Reshaping a minibinder on the loops of a HIT domain

The surface this binder covers is made mostly of loops, dotted with prolines, histidines, aromatic rings and a few charged side chains. It belongs to a HIT domain-containing protein from Micrococcaceae, and the sequence here may be just one domain of that protein. Every structure and outcome below is a model's prediction, and none has been checked by experiment.

Target: MEFAHHAPDGYRCPFCDLARGDFSNPRNLCRPGDVVYSDDLVLAFIASHGFEPNPGHVLITPREHVELLYELPDDVAARIMTMTRDIAIAIKRAWAPDGVSTRQHNEPAGSQHVWHYHQHVLPRWHDDGFYFTPKRPIVDPAIRARKADELRSFLPTV

Starting binder: MTRDERRQQLRAEIEALMQRYRETDDNAEALSLQAQMERAVAELRALKGNDGDVLIAYYELLAF

Computed backbone of the complex, before any changes:
């Protein structure tokens, strides 16, 4: 089954660039220090845009460019879900949030804005206003690197 | 109105909405602007013009 893709002409994928270590695009906010975990199937990293009270929201992507949930190979889909669990546990241990949310968006009507599949894992606090605060400020790369370091001690190493 | 005239109108609307979105500190206004941009972008995409420049700017503004 073939699914419509929505990346506009001329689109340069920021997550593909991150996965191959290409930091030449000045519009790409991702940095090497953001990465919390990497293997041959998936990449997990601190998002460049944060949310008060904790700027440590994590994205999990396939390393390959897969735009949509519907197109994930089975082994990649399974690996994303086990990584989601491991990241959620690491978040609980590192930052003691009141809870954890996950979300993933597909297609324009589904609120997808980056055209590479990414699973969000978000620390949450009571009354944090997350769903009522649409704008996400850019987080300083040094802060993101520190948040990544904090999570890595709770994650499996290669 | 021709397809190209409508496209140019939508492009201008989207640019103006993006600028207001960058400037506002009001969450309710930001949510309203987001909805308005989403509608205008959907219509622009349906016209299938060469609008990648505006669309990339919009998606980068709304990323994450």
């Amino acid at each position: 089954m073939e699914f419509a893709h929505h990346a506009p002409d001329g689109y340069r994928c920021p997550f593909c660039d991150l996965a191959r270590g290409d930091f030449s695009n000045p519009r790409n906010l991702c940095r090497p220090g953001d990465v919390v975990y990497s293997d041959d199937l998936v990449l997990a990293f601190i998002a460049s845009h944060g949310f008060e009270p904790n700027p440590g929201h994590v994205l999990i992507t396939p390393r390959e460019h897969v735009e949509l949930l519907y197109e994930l190979p089975d082994d990649v889909a399974a690996r994303i879900m086990t990584m989601t669990r491991d990241i959620a546990i690491a978040i609980k241990r590192a930052w003691a949030p009141d809870g954890v949310s996950t979300r993933q968006h597909n297609e324009p009507a589904g609120s997808q804005h980056v055209w590479h599949y990414h699973q969000h894992v978000l620390p949450r606090w009571h009354d944090d206003g997350f769903y009522f605060t649409p704008k996400r400020p850019i987080v300083d790369p040094a802060i993101r690197a520190r948040k990544a370091d904090e999570l890595r001690s709770f994650l499996p190493t290669v | 109105m021709t397809r190209d005239e409508r496209r140019q109108q939508l492009r201008a609307e989207i640019e103006a909405l993006m600028q207001r979105y960058r400037e506002t500190d009001d969450n309710a206004e930001a949510l309203s602007l987001q909805a308005q941009m989403e509608r205008a972008v959907a219509e622009l995409r349906a016209l299938k013009g060469n609008d990648g420049d505006v669309l990339i700017a919009y998606y980068e503004l709304l990323a994450f």

The binder has 64 residues and three helices. In each round, a script makes one or more swaps in the best binder so far, called the parent, and the variant is compared with it.

1. Q: What does p.Gln34Met + p.Tyr59Trp do? Binder Gln34, in helix 2, grazes target Pro134, while Tyr59, in helix 3, rests against target Pro8, His113 and Trp115. A: The variant is less likely to bind, by the model, and the parent stays. No reliable pose emerges. Tryptophan may be too bulky for the tyrosine's space, though the methionine could also be responsible.

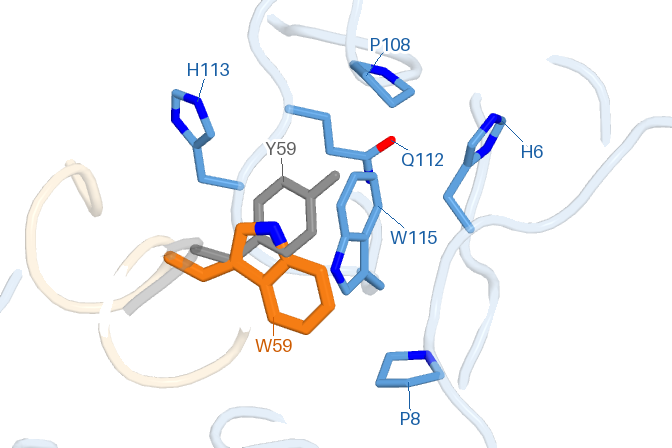
The p.Tyr59Trp swap near target Pro8, His113 and Trp115, with the old side chain gray, the new one orange and target residues blue. Each close-up shows one of several predicted models, with close polar atoms joined by dashes; the text counts only contacts that most of the models share.

2. Q: Binder Leu55, in helix 3, leans on target Pro8. How does p.Leu55Trp fare? A: Binding becomes far less likely in the model, so leucine stays. The variant cannot be placed with confidence. Aromatic rings often stack well on proline, but here there may be room only for something smaller.

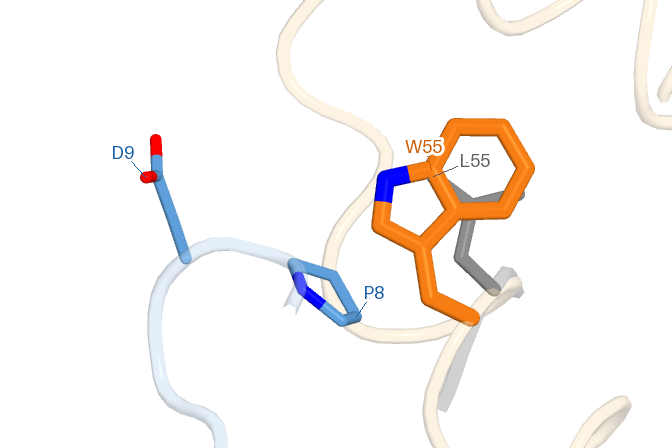
The p.Leu55Trp swap, overlaid on the parent's pose, beside target Pro8 and Asp9.

3. Q: What about p.Gly52Ile + p.Ala63Phe? Binder Gly52, in helix 3, brushes target Pro8 and Asp9, and Ala63, in the tail, brushes target His49, His113 and Val114. A: The model rates this pair much less likely to bind, and it is dropped. With no trustworthy pose, crowding is only a guess: both swaps add bulk where a tiny residue already reaches the target.

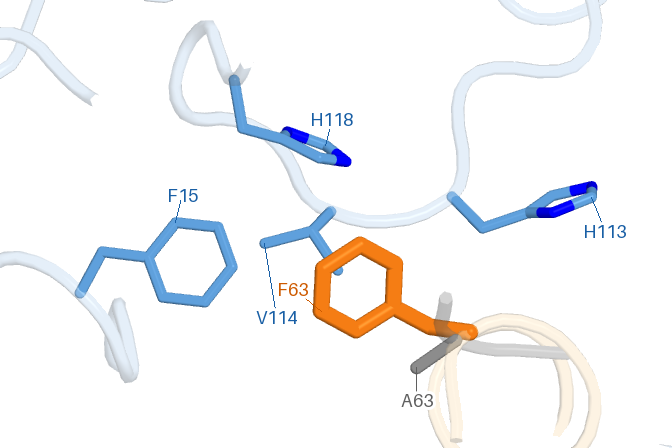
The p.Ala63Phe swap, overlaid on the parent's pose, with target Phe15, His113, Val114 and His118.

4. Q: Binder Tyr21, in helix 1, lies against target Lys135 and shares a backbone hydrogen bond with it, while Gln34 skims target Pro134. What follows from p.Tyr21Leu + p.Gln34Lys? A: The predicted chance of binding falls steeply, and the parent is kept. The pose is uncertain. Losing the ring beside the target lysine could hurt, as could adding a positive charge nearby.

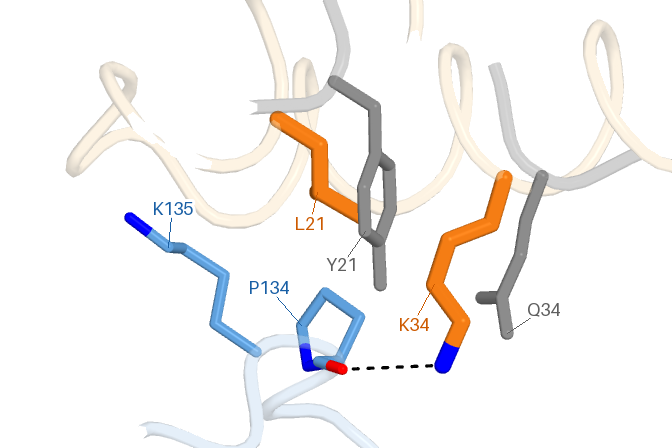
The p.Tyr21Leu + p.Gln34Lys swaps with target Pro134 and Lys135.

5. Q: And p.Tyr21His alone, which sets a different ring against target Lys135? A: This too is far less likely to bind, by the model, and is discarded without a convincing pose. Histidine and leucine both have a backbone that can hydrogen bond, so the side chain probably matters. Tyrosine's broad face may suit the lysine's long carbon chain.

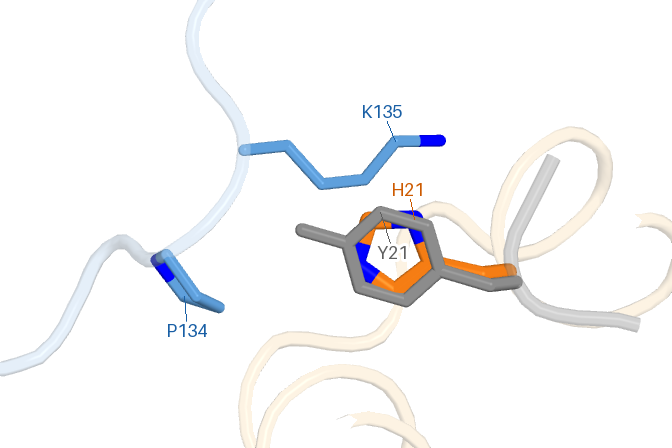
The p.Tyr21His swap next to target Pro134 and Lys135.

6. Q: Binder Ile56, in helix 3, nestles against target Pro8, Gly10 and Tyr11. What happens with its isomer, in p.Ile56Leu? A: The model finds binding much less likely, so isoleucine remains. No dependable complex is predicted. Size and greasiness are unchanged, which points to shape: isoleucine branches closer to the backbone and may fit this loop more snugly.

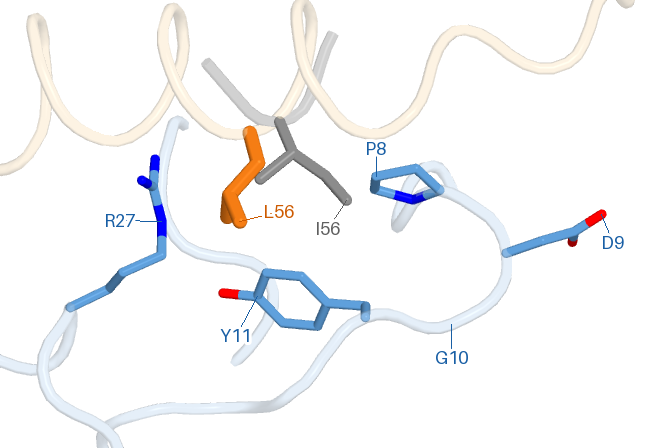
The p.Ile56Leu swap among target Pro8, Gly10, Tyr11 and Arg27.

7. Q: Binder Glu60, in helix 3, forms a salt bridge with target Arg27. What does p.Glu60Arg bring? A: It brings a large drop in the modelled likelihood of binding and is rejected. The model settles on no clear pose. The likely reason is that an attraction between opposite charges becomes a repulsion between arginines.

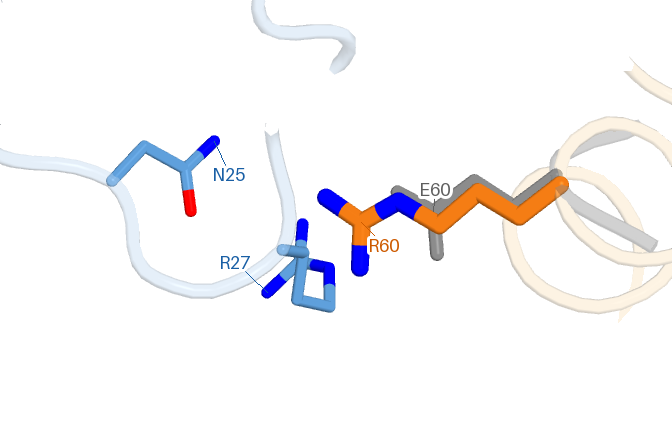
The p.Glu60Arg swap, overlaid on the parent's pose, near target Asn25 and Arg27.

8. Q: How does p.Glu23Phe + p.Phe64Ile compare? Binder Glu23, in helix 1, only just reaches target Lys135, and the terminal Phe64 sits against target Phe15, His49 and Leu59. A: By the model, it is far less likely to bind, and the parent stands. No pose is reliable enough to read. Removing an acid near the lysine may cost something, or isoleucine may fit poorly at the tip.

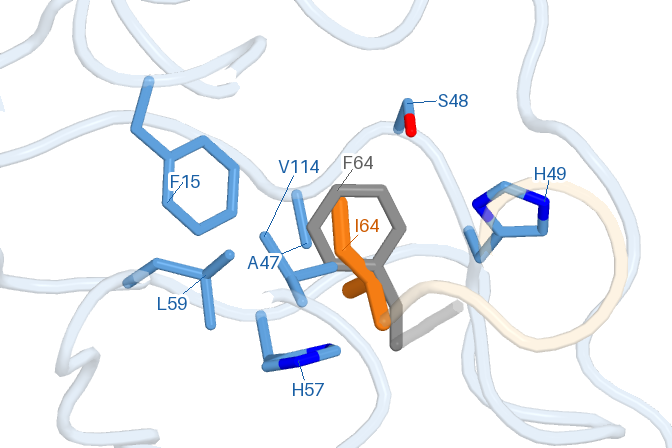
The p.Phe64Ile swap with target Phe15, Ser48, His49 and Leu59.

9. Q: Binder Ala63 makes glancing contact with target His49, His113 and Val114. What comes of p.Ala63Gly? A: This variant is more likely to bind, by the model, and becomes the parent. Glycine grazes the same residues, and binder Leu62 loses its backbone hydrogen bond to target His113, so the contacts do not explain the gain. Perhaps a smaller, more flexible residue lets the tail settle, which would also fit the result with phenylalanine in round 3.

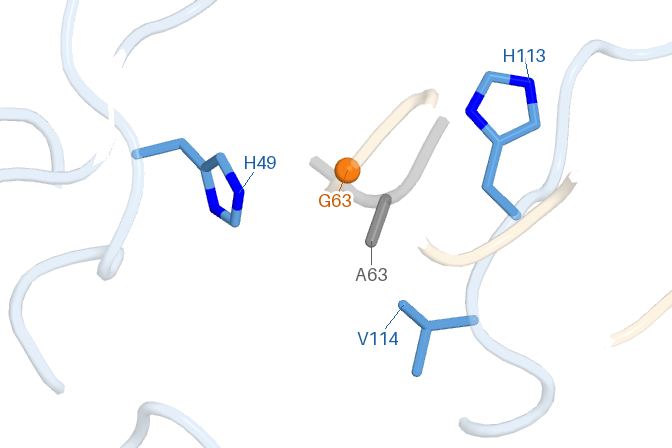
The p.Ala63Gly swap beside target His49, His113 and Val114.

10. Q: What is the effect of p.Ile56Arg + p.Ala57Ser? In helix 3, binder Ile56 contacts target Pro8, Gly10 and Tyr11, and Ala57 skims target Arg27. A: Predicted binding is far less likely, and neither swap is kept. The placement is doubtful. Since even leucine fares badly at position 56, a long, positive arginine is the stronger suspect, although serine is not tested alone.

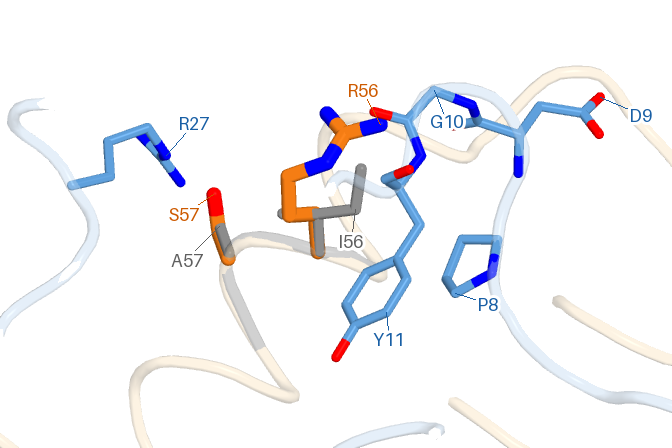
The p.Ile56Arg + p.Ala57Ser swaps, overlaid on the parent's pose, with target Pro8, Gly10, Tyr11 and Arg27.

11. Q: Binder Glu23 brushes target Lys135, and Ala30, in helix 2, presses against that same lysine. Where does p.Glu23Ser + p.Ala30Gly lead? A: The model makes it much less likely to bind, leaving the parent in place. There is no firm pose. Glycine removes a contacting methyl group and tends to loosen helices, while serine removes a negative charge, and either could matter.

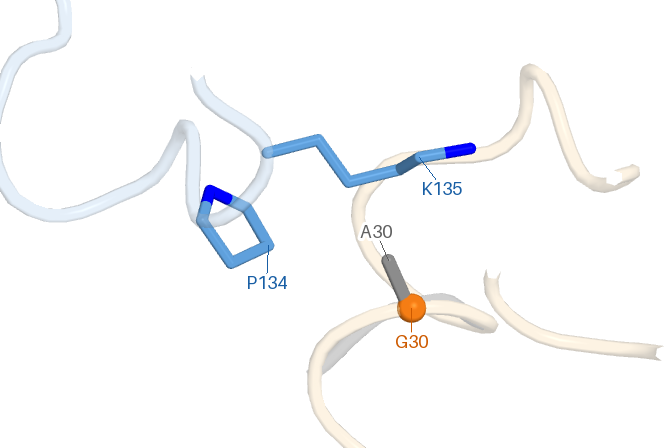
The p.Ala30Gly swap, overlaid on the parent's pose, by target Pro134 and Lys135.

12. Q: In helix 3, binder Leu55 meets target Pro8 and Leu62 meets target His113. What about p.Leu55Phe + p.Leu62Arg? A: The chance of binding drops sharply in the model, and both leucines stay. The complex is too uncertain to inspect. Phenylalanine may crowd the proline, as tryptophan may in round 2, but the arginine's share of the loss is unknown.

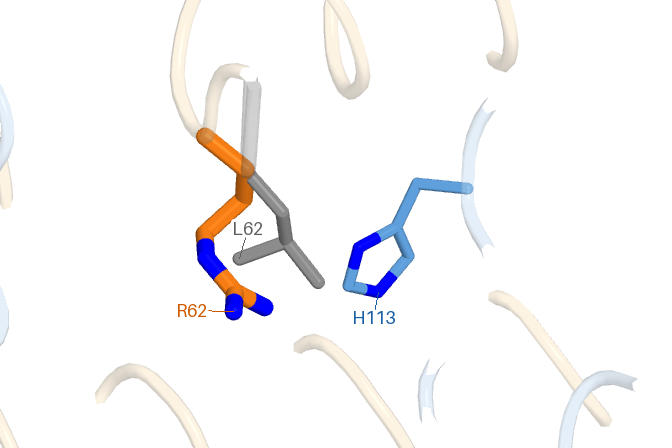
The p.Leu62Arg swap next to target His113.

13. Q: How does p.Glu23Lys + p.Tyr59Val turn out? Binder Glu23 lies at the edge of target Lys135, and Tyr59 touches target Pro8, His113 and Trp115. A: It is far less likely to bind, the model says, and is set aside with no credible pose. Valine probably cannot span the tyrosine's partners, and the new lysine may repel the target's. These effects cannot be separated here.

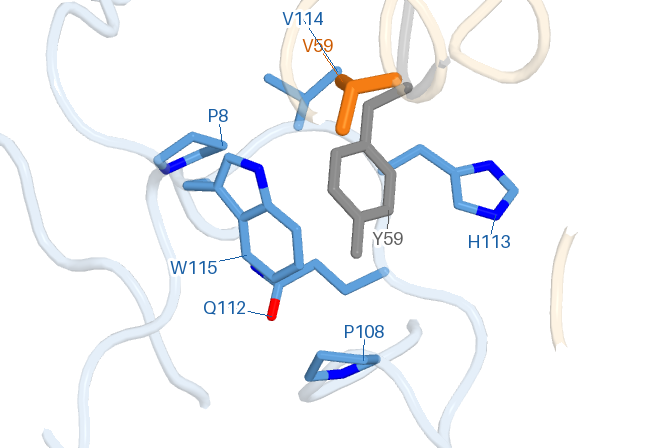
The p.Tyr59Val swap, overlaid on the parent's pose, among target Pro8, His113 and Trp115.

14. Q: In helix 2, binder Asn27 hydrogen bonds to the backbone of target Phe132 and touches Thr133 and Pro134, while binder Ala30 abuts target Lys135. What does p.Asn27Asp + p.Ala30Phe do? A: Binding looks much less likely to the model, and the parent carries on. No pose is convincing. Aspartate lacks asparagine's hydrogen bond donor, and phenylalanine may overfill the alanine's space.

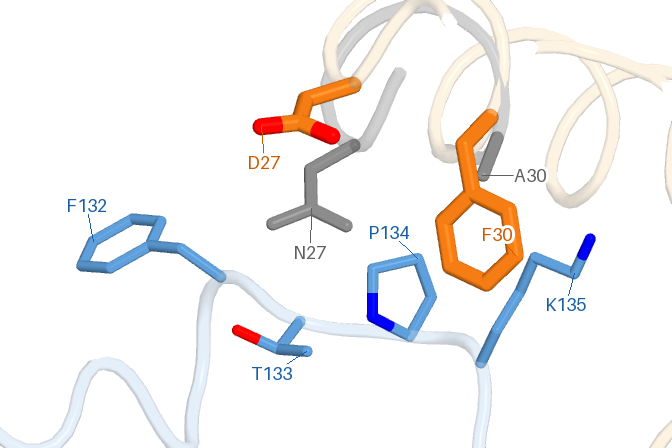
The p.Asn27Asp + p.Ala30Phe swaps, overlaid on the parent's pose, along target Phe132 to Lys135.

15. Q: What happens with p.Ala57Glu + p.Phe64Gln? Binder Ala57 grazes target Arg27, and in the current parent Phe64 only skims target Val114, His118 and His120. A: The model judges the variant more likely to bind, and it takes over as parent. Gln64 tucks against target Phe15, Ser48 and Leu59, hydrogen bonding to both the backbone and side chain of Ser48. Glu57 still only grazes target Arg27, though its charge is complementary. The amide may anchor the tail as neither phenylalanine nor isoleucine can, but the credit belongs to the pair.

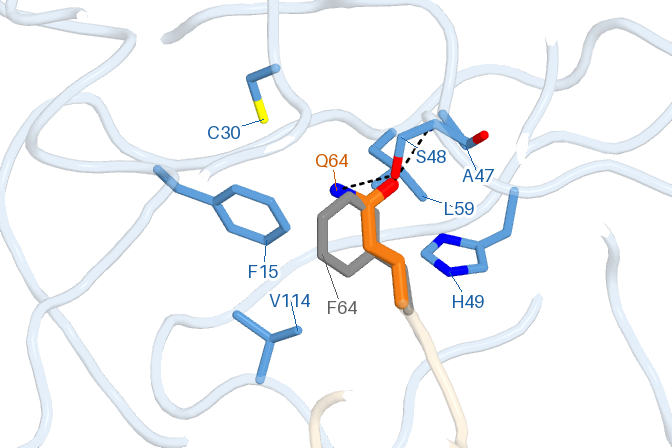
The p.Phe64Gln swap with target Phe15, Ser48, Leu59 and Val114.

16. Q: Binder Leu31, in helix 2, rests on target Pro134, and Glu60 has its salt bridge to target Arg27. What results from p.Leu31Phe + p.Glu60Asp? A: Binding becomes more likely, by the model, and both swaps are carried forward. Phe31 reaches target Phe132 as well as Pro134, and Asp60 keeps the salt bridge. Binder Ala30 gains contact with target Pro134 and binder Ile56 with target Arg27, while binder Asn27 loses touch with target Thr133. A broader ring and a shorter acid may seat the binder more closely, though neither is tested alone.

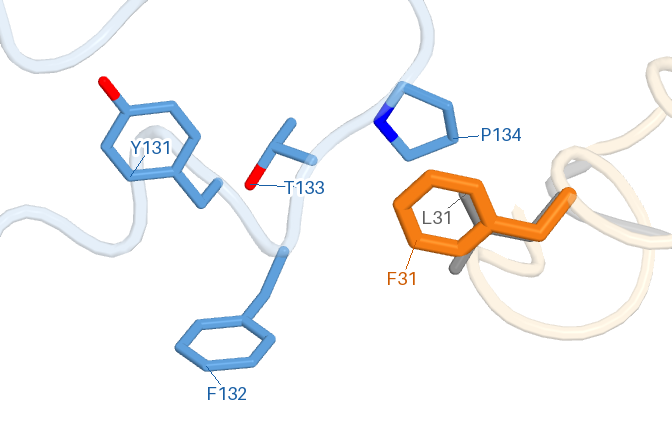
The p.Leu31Phe swap beside target Tyr131, Phe132, Thr133 and Pro134.

17. Q: Binder Thr24, in the loop after helix 1, shares a backbone hydrogen bond with target Lys135. What does p.Thr24Ser do? A: The variant is about as likely to bind as the parent, by the model, so threonine stays. Serine keeps the bond, suggesting that threonine's extra methyl group contributes little.

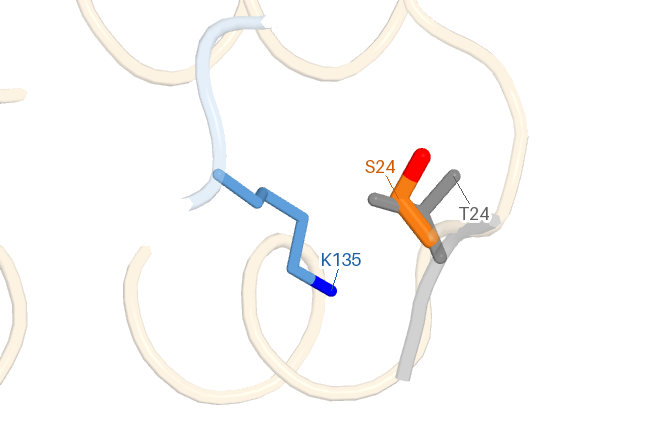
The p.Thr24Ser swap next to target Lys135.

The best design is the one from round 16, carrying p.Leu31Phe + p.Ala57Glu + p.Glu60Asp + p.Ala63Gly + p.Phe64Gln. By the model, it is far more likely to bind than the starting binder, and its interface is predicted with confidence.

Final binder: MTRDERRQQLRAEIEALMQRYRETDDNAEAFSLQAQMERAVAELRALKGNDGDVLIEYYDLLGQ

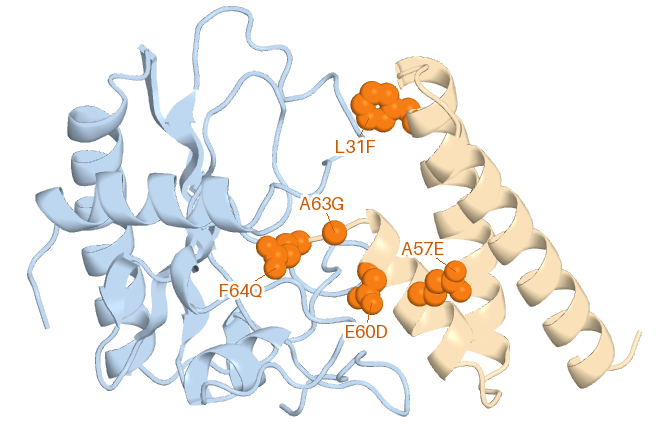
The final complex, with the target pale blue, the binder pale orange and the side chains that differ from the start as orange spheres.

So what does this target want? Along its Phe132 to Lys135 loop, the predictions favor a binder with tyrosine at 21, a hydrogen-bonding asparagine at 27, a small alanine at 30 and phenylalanine at 31. The binder's backbone at 21, 22 and 24 bonds to target Lys135, and position 24 accepts threonine or serine.

Around target Pro8, Tyr11, His113 and Trp115, they favor the original shapes of binder Leu55, Ile56, Tyr59 and Leu62, with an acid at binder position 60 facing target Arg27. In the tail, they favor Gly63, whose backbone bonds to target His113 in the final model, and a polar Gln64 reaching target Ser48. The preferences at 27, 30, 31, 59, 62 and 64 rest on paired swaps and are less certain.

The clearest things to avoid in the binder, by the model, are histidine at 21, tryptophan at 55, leucine at 56 and arginine at 60. Even a swap between isomers can be costly on this surface.